# Mutating an antibody Fv against a YopX domain protein

The target was a YopX protein domain-containing protein from Cyanobacteriota.

Target sequence: MKTRTTNNISGCWLGTYWQAGQPIRFEATLVQGGSVVDGRILDANYLGESSMRGELLGHRIFFIKRYLTTSPNPIRYSGTLTEDGNYMCGHWRIGSFDSGRWEAYRGYDALSEELSVLVTTHPLIRAASIEDDVLEI

Starting Fv, numbered sequentially along each chain: VH: QVQLVQSGAEVKKPGSSVKVSCKASGYTFTDYSIHWVRQAPGQGLEWMGEIFALLGLTDYNQRFKGRVTITADESTSTAYMELSSLRSEDTAVYYCARFGSDNGEKTVIWGQGTLVTVSS VL: DIVMTQTPLSLSVTPGQPASISCRSSQSLSEFDGDLYLHWYLQKPGQSPQLLIYEVSNRASGVPDRFSGSGSGTDFTLKISRVEAEDVGVYYCMQDLQGPLTFGQGTKLEIK

Here is the predicted structure of the unmutated complex.
């Protein structure tokens, strides 16, 4: 019934990554063609917008994230998509030393009602991460 | 304190497999990647791959793809590297290493190394 | 793959004298925010490798200040201001900008 949805991650995603124990929220807009995924990610901190490009192979997702203006270093994301296609989680890294976990939910299917209050009406989510370490993923 | 303790030396015949273990202690195993690096006698260091234990996510050096399998057992805080279809060129010391950043400082913790000898 | 090339491959130094080891990458390790992807390791005789310098110029914990690193782009240098007997071993540069992670060939440092 939902097999096509399980293998396609196009759409809006709302997530969190952790760096040095600090959560940073983000919104992603992804477009998938075949196995290739492209998109934009907006962090809730001063680092702002990034691009991403990668692949979904079965239920495994791999992509490179790069901030557009602030911190251009490549950030490698890897992870797993759940069977229902509504949740991804995994691990990010910069080089060999810096890493942390991440997760994301579909904006429309899983959390749209509760997250709309946080994302659409309160820019404080972005401001809340200004105090964090500038070496973001 | 952080330690990585590897399994003992092995002697193997060509065409067989070896599985080296790396038991971690002194830190939260699922928070860091374990890397595998080998060193043939008299030679330099060669990266084989890594695993992020929380989800079993691996990345492999393509020259070993198809022969190397890296796994982790969260319940025992142990990583494993299995190398199949062994050749004499695979004779080496195999190291596991944990890369990390602790209190802003970068660190690498190495296991003691495991000698694998492949001979007829 | 990014190829890391070290020179010299062997170095013999009189105690108390300086030493310098060069590492060249086959492509730039520099990005807009600096060079974060070049690191140095020392492997003393009979030991596992140990991190010496990370991110071009930062000394790892416990590393004496006679060790320093510099460079950018494709050219990097490790310097020892005054070589001591405990510094013998093989020095490796390593890049972690992209996989596979790759090491230089190593530079063996010996005391004359």

All structures and outcomes here came from prediction, and none from measurement.

1. VL D96I, in CDR-L3, gave a large predicted loss against the starting design, which remained the parent. VL Asp96 had rested against target Gly95 and Ser96, hydrogen bonding to the serine's backbone and side chain. Isoleucine's side chain cannot form such bonds, a likely cause, although the candidate could not be placed reliably enough to read its contacts.

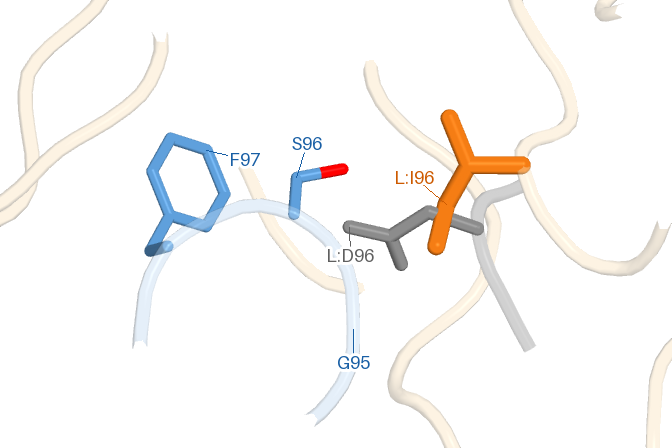
VL D96I beside target Gly95, Ser96 and Phe97, with the old side chain gray, the new one orange and target residues blue. Dashes in these pictures mark polar contacts in a single prediction; the text follows the consensus of the predictions, so the two can differ.

2. VH E50D/F52M/F99V was predicted to bind worse and was dropped. In CDR-H2, Asp50 kept the salt bridge to target Arg93, and Met52 still met target His91. In CDR-H3, Val99 still lay against target Ser96 and Phe97. A shorter acid and the removal of aromatic rings may have loosened the fit to these same partners, but no single mutation could be blamed.

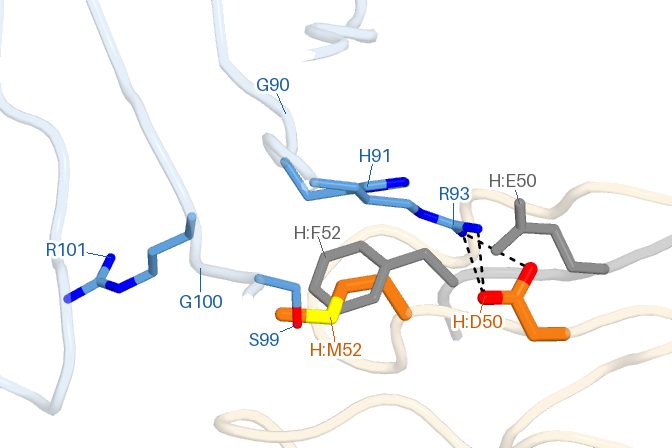
VH F52M and E50D, with target residues including His91, Arg93 and Arg101.

3. With VH G100S and VL Q98Y, predicted affinity was higher, and both were carried forward. Before and after, VH position 100 in CDR-H3 only grazed target Phe97, as VL position 98 in CDR-L3 did target Arg76. VL Tyr37 gained a hydrogen bond to target Asn73, but contacts at the mutated sites did not explain the result.

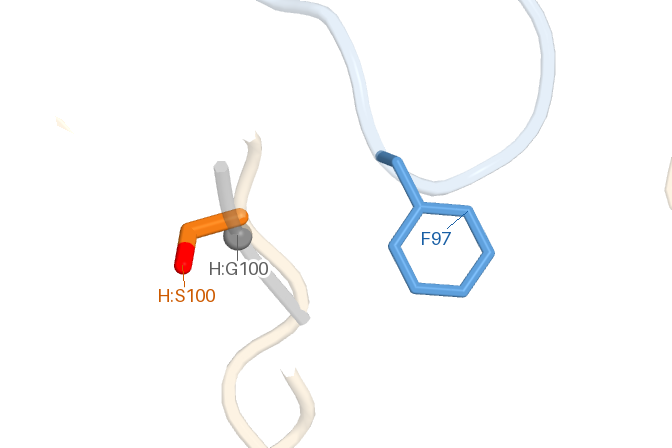
VH G100S near target Phe97.

4. VH L57T, in CDR-H2, weakened the modelled interaction and was not kept. Leucine had covered target Gly79 and Gly90, strand positions where the lack of a side chain leaves the backbone accessible. Threonine instead touched target Ser78 and hydrogen bonded to His91, which apparently did not make up for uncovering the glycines.

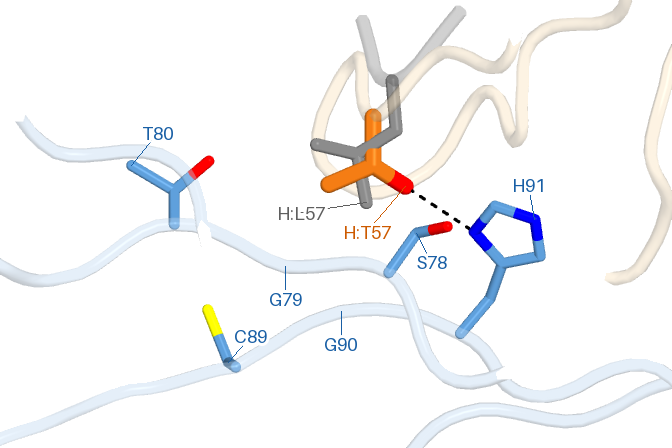
VH L57T with target Ser78, Gly79, Gly90, His91 and their neighbours.

5. VL L101F brought a predicted gain, and this candidate became the parent. Leucine at this CDR-L3 position had scarcely reached target Ser96, whereas phenylalanine lay against Arg93, Gly95 and Ser96. The broad ring probably filled spare room beside that target loop. A new salt bridge from VH Asp59 to target Arg76 may also have helped.

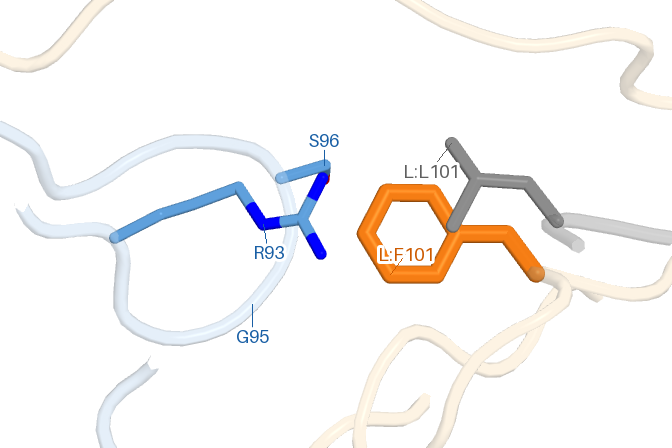
VL L101F beside target Arg93, Gly95 and Ser96.

6. VH L57T, tried on the new parent, lowered predicted affinity and was set aside. Leucine had spanned target Arg60, Ser78, Gly79 and Gly90, while threonine met only His91. As in candidate 4, the smaller residue seemed unable to cover the strand surface with the rest of CDR-H2 unchanged.

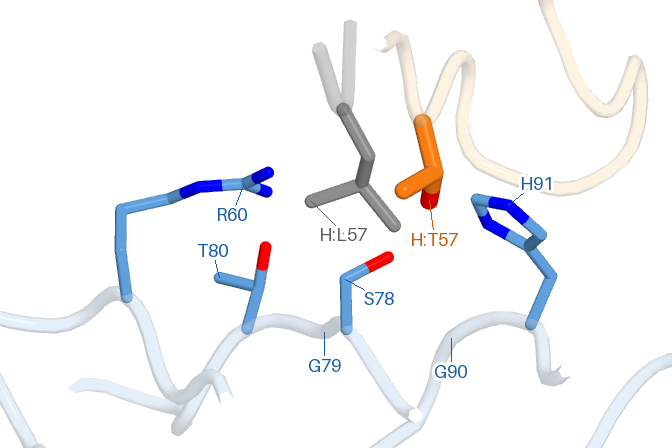
VH L57T with target residues including Arg60, Gly79, Gly90 and His91.

7. VH L54G/L55T/L57T was predicted to bind better, and all three CDR-H2 mutations entered the parent. VH Leu54 had lacked a stable partner, but the backbone of Gly54 hydrogen bonded to target Arg101. VH position 55 exchanged target Cys89 for Gly90 and Arg101. This time VH Thr57 covered target Gly79 and Gly90 while bonding to both backbone and side chain of His91, and VH Glu50 also bonded to that histidine. Since L57T alone had twice been a predicted loss, the smaller neighbours plausibly let the loop settle where threonine could fit. Their separate contributions were not tested.

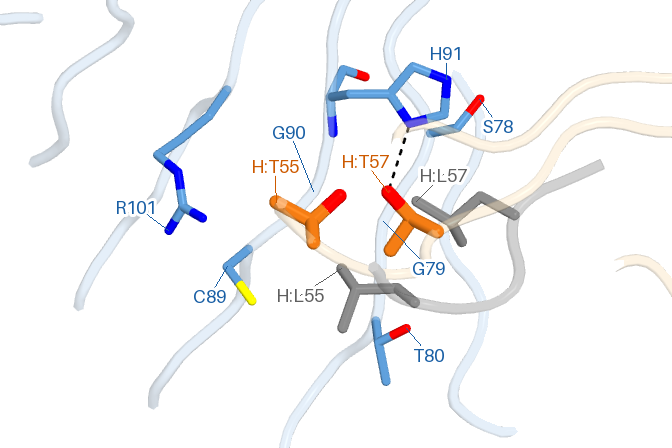
VH L57T and L55T with target residues including Gly79, Gly90, His91 and Arg101.

8. VH S33N/T55R/T57E made the modelled interaction much weaker, so the parent stood. Asn33, in CDR-H1, hydrogen bonded to target Ser99, and VH Glu57 formed a salt bridge with target Arg60 and a hydrogen bond to Ser78. However, VH positions 50 and 57 lost their bonds to target His91, and VH Arg55 lay on target Cys89 and Gly90, without contacting the like-charged Arg101. The new polar contacts appeared to be worth less than those they displaced.

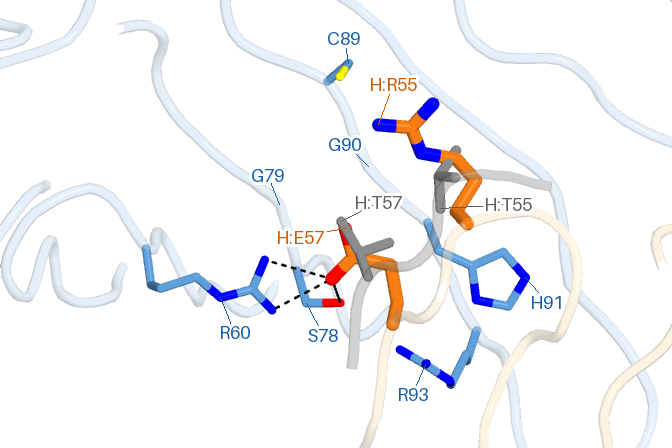
VH T57E and T55R with target residues including Arg60, Ser78, Cys89 and His91.

9. For VH T57I, predicted affinity was lower, and threonine was retained. Isoleucine is similarly branched but has no hydroxyl. It touched target Ser78, Gly79 and His91 without hydrogen bonding, while VH Glu50 lost target His91 and VH Thr55 lost target Arg101. This suggested that the hydroxyl helped seat the surrounding loop.

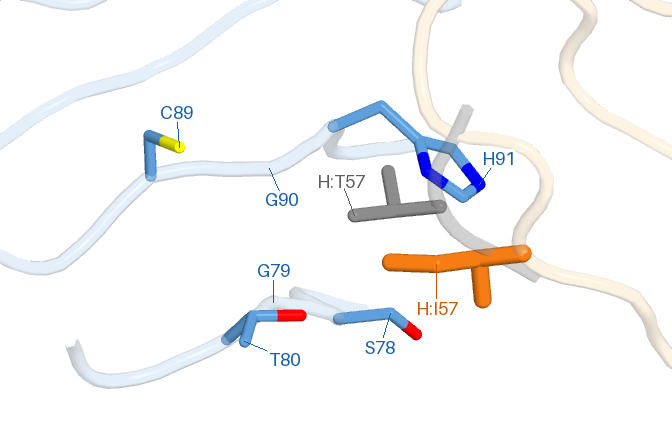
VH T57I beside target Ser78 to Thr80 and Cys89 to His91.

10. VH G54Y/T55G/T107S produced a large predicted loss and was discarded. VH Tyr54 leaned on target Arg101 in place of glycine's backbone bond, VH Gly55 made no lasting contact, and VH Glu50 again let go of target His91. Position 107 in CDR-H3 merely brushed target Phe97 with either residue, so the CDR-H2 pair seemed the likelier cause.

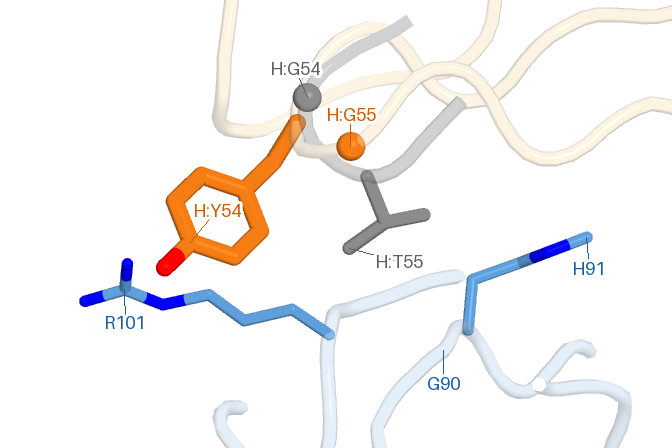
VH T55G and G54Y beside target Gly90, His91 and Arg101.

11. VH T57I with VL Q98's replacement mutated again, Y98N, was predicted to bind far worse, leaving the parent unchanged. VH Ile57 gave up the bonds to target His91 as before. In the parent, VL Tyr98 now hydrogen bonded to target Arg66 and rested on Pro74, whereas the shorter asparagine bonded to Arg76. The salt bridge from VH Asp59 to that arginine also disappeared. The predicted loss exceeded that of T57I alone, suggesting that tyrosine's reach and ring mattered.

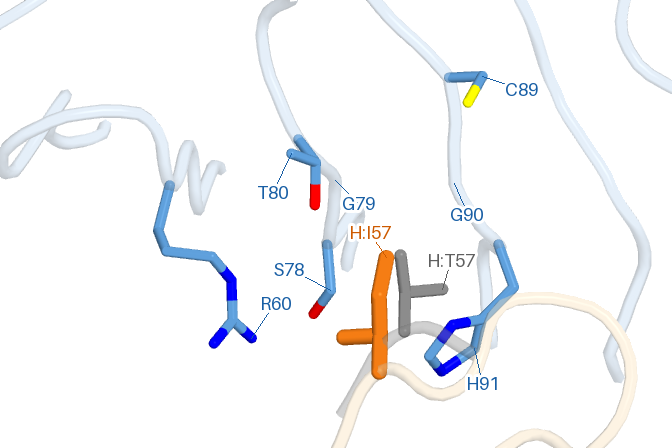
VH T57I with target residues including Ser78, Gly79 and His91.

12. With VH T55H, the modelled interaction became much weaker, and the mutation was dropped. Histidine contacted target Cys89 and Gly90 but not Arg101. Nearby, VH Thr57 lost its contact with target Gly79 and its bond to the His91 backbone. Leucine, arginine and histidine at VH 55 had all sat on target Cys89, and glycine had held nothing, so a small side chain seemed to fit best.

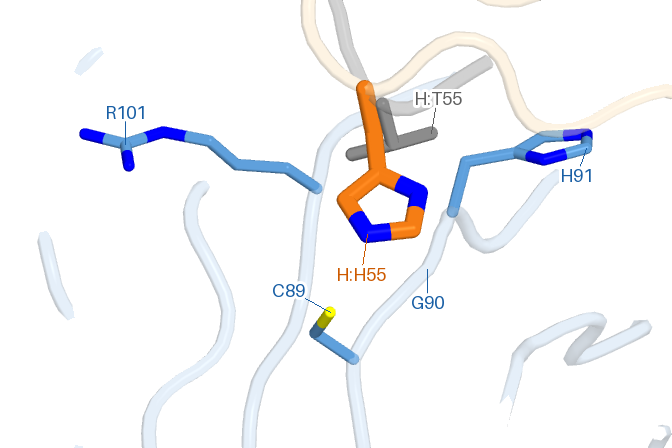
VH T55H beside target Cys89, Gly90, His91 and Arg101.

13. VH T57I/S100G with VL Y98N had much lower predicted affinity and did not replace the parent. As in candidate 11, hydrogen bonds to target His91 and Arg66 were lost, along with the tyrosine's contact with target Pro74. VH position 100 stayed at the fringe of target Phe97, and no separate effect of restoring glycine could be discerned.

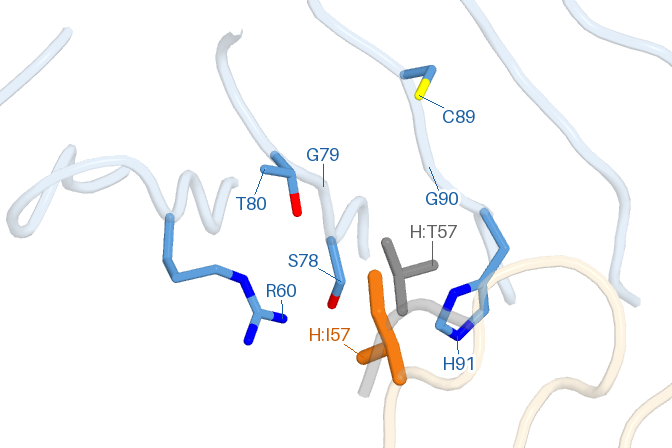
VH T57I with target residues including Arg60, Gly79, Gly90 and His91.

14. VL D96Y was predicted to bind far worse and was not adopted. Tyrosine hydrogen bonded to target Arg93 and, through its backbone, to Arg76. It still touched target Ser96 but no longer bonded to it. The Fv shifted on the target, and VH Glu50 and Thr57 lost bonds to target His91. Together with candidate 1, this suggested that the site suited a compact hydrogen bond acceptor.

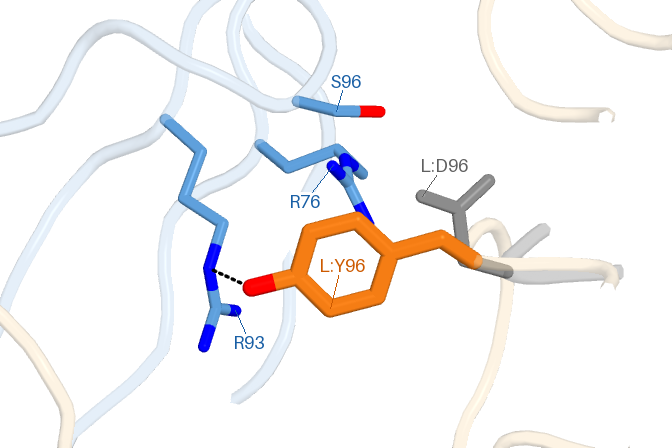
VL D96Y with target Arg76, Arg93 and Ser96, the old binder laid onto the new pose.

Candidate 7 was the best overall, carrying VH L54G/L55T/L57T/G100S and VL Q98Y/L101F. It was predicted to bind far better than the start, with a confidently modelled interface.

Final Fv: VH: QVQLVQSGAEVKKPGSSVKVSCKASGYTFTDYSIHWVRQAPGQGLEWMGEIFAGTGTTDYNQRFKGRVTITADESTSTAYMELSSLRSEDTAVYYCARFSSDNGEKTVIWGQGTLVTVSS VL: DIVMTQTPLSLSVTPGQPASISCRSSQSLSEFDGDLYLHWYLQKPGQSPQLLIYEVSNRASGVPDRFSGSGSGTDFTLKISRVEAEDVGVYYCMQDLYGPFTFGQGTKLEIK

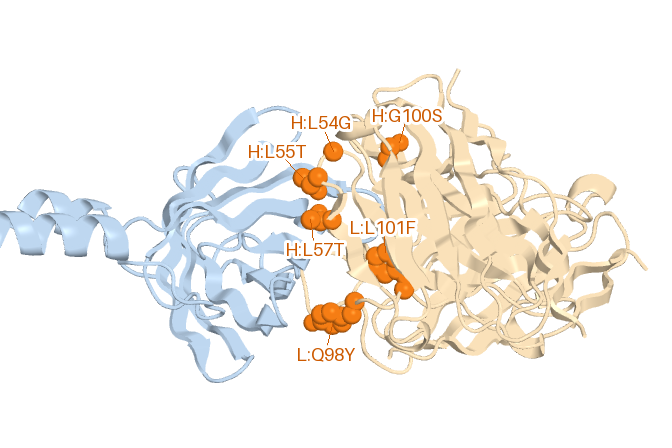
The whole final complex, with the target pale blue, the binder pale orange and side chains that differ from the start as orange spheres.

Against the target's strands, the predictions favored a compact CDR-H2, with VH Gly54, Thr55 and Thr57 introduced together to reach target Arg101, cover Gly79 and Gly90, and hydrogen bond to His91. The best design also kept aromatic VH Phe52 on that surface, and acidic VH Glu50 and Asp59 opposite target Arg93, with Asp59 also reaching target Arg76.

At the target's Gly95 to Phe97 loop, they favored aspartate at VL 96 for hydrogen bonding and phenylalanine at VL 101 for packing. Target Phe97 lay among largely nonpolar side chains, including VH Phe99 and Val108 and VL Leu51 and Tyr54, none tested singly. Near target Arg66 and Pro74, tyrosine was preferred at VL 98.

The predictions disfavored hydrophobic or bulky replacements at VL 96, large residues at VH 55, threonine at VH 57 without its small neighbours, and removal of that hydroxyl once they were present. New contacts elsewhere never compensated in candidates that lost hydrogen bonds to target His91 or Ser96.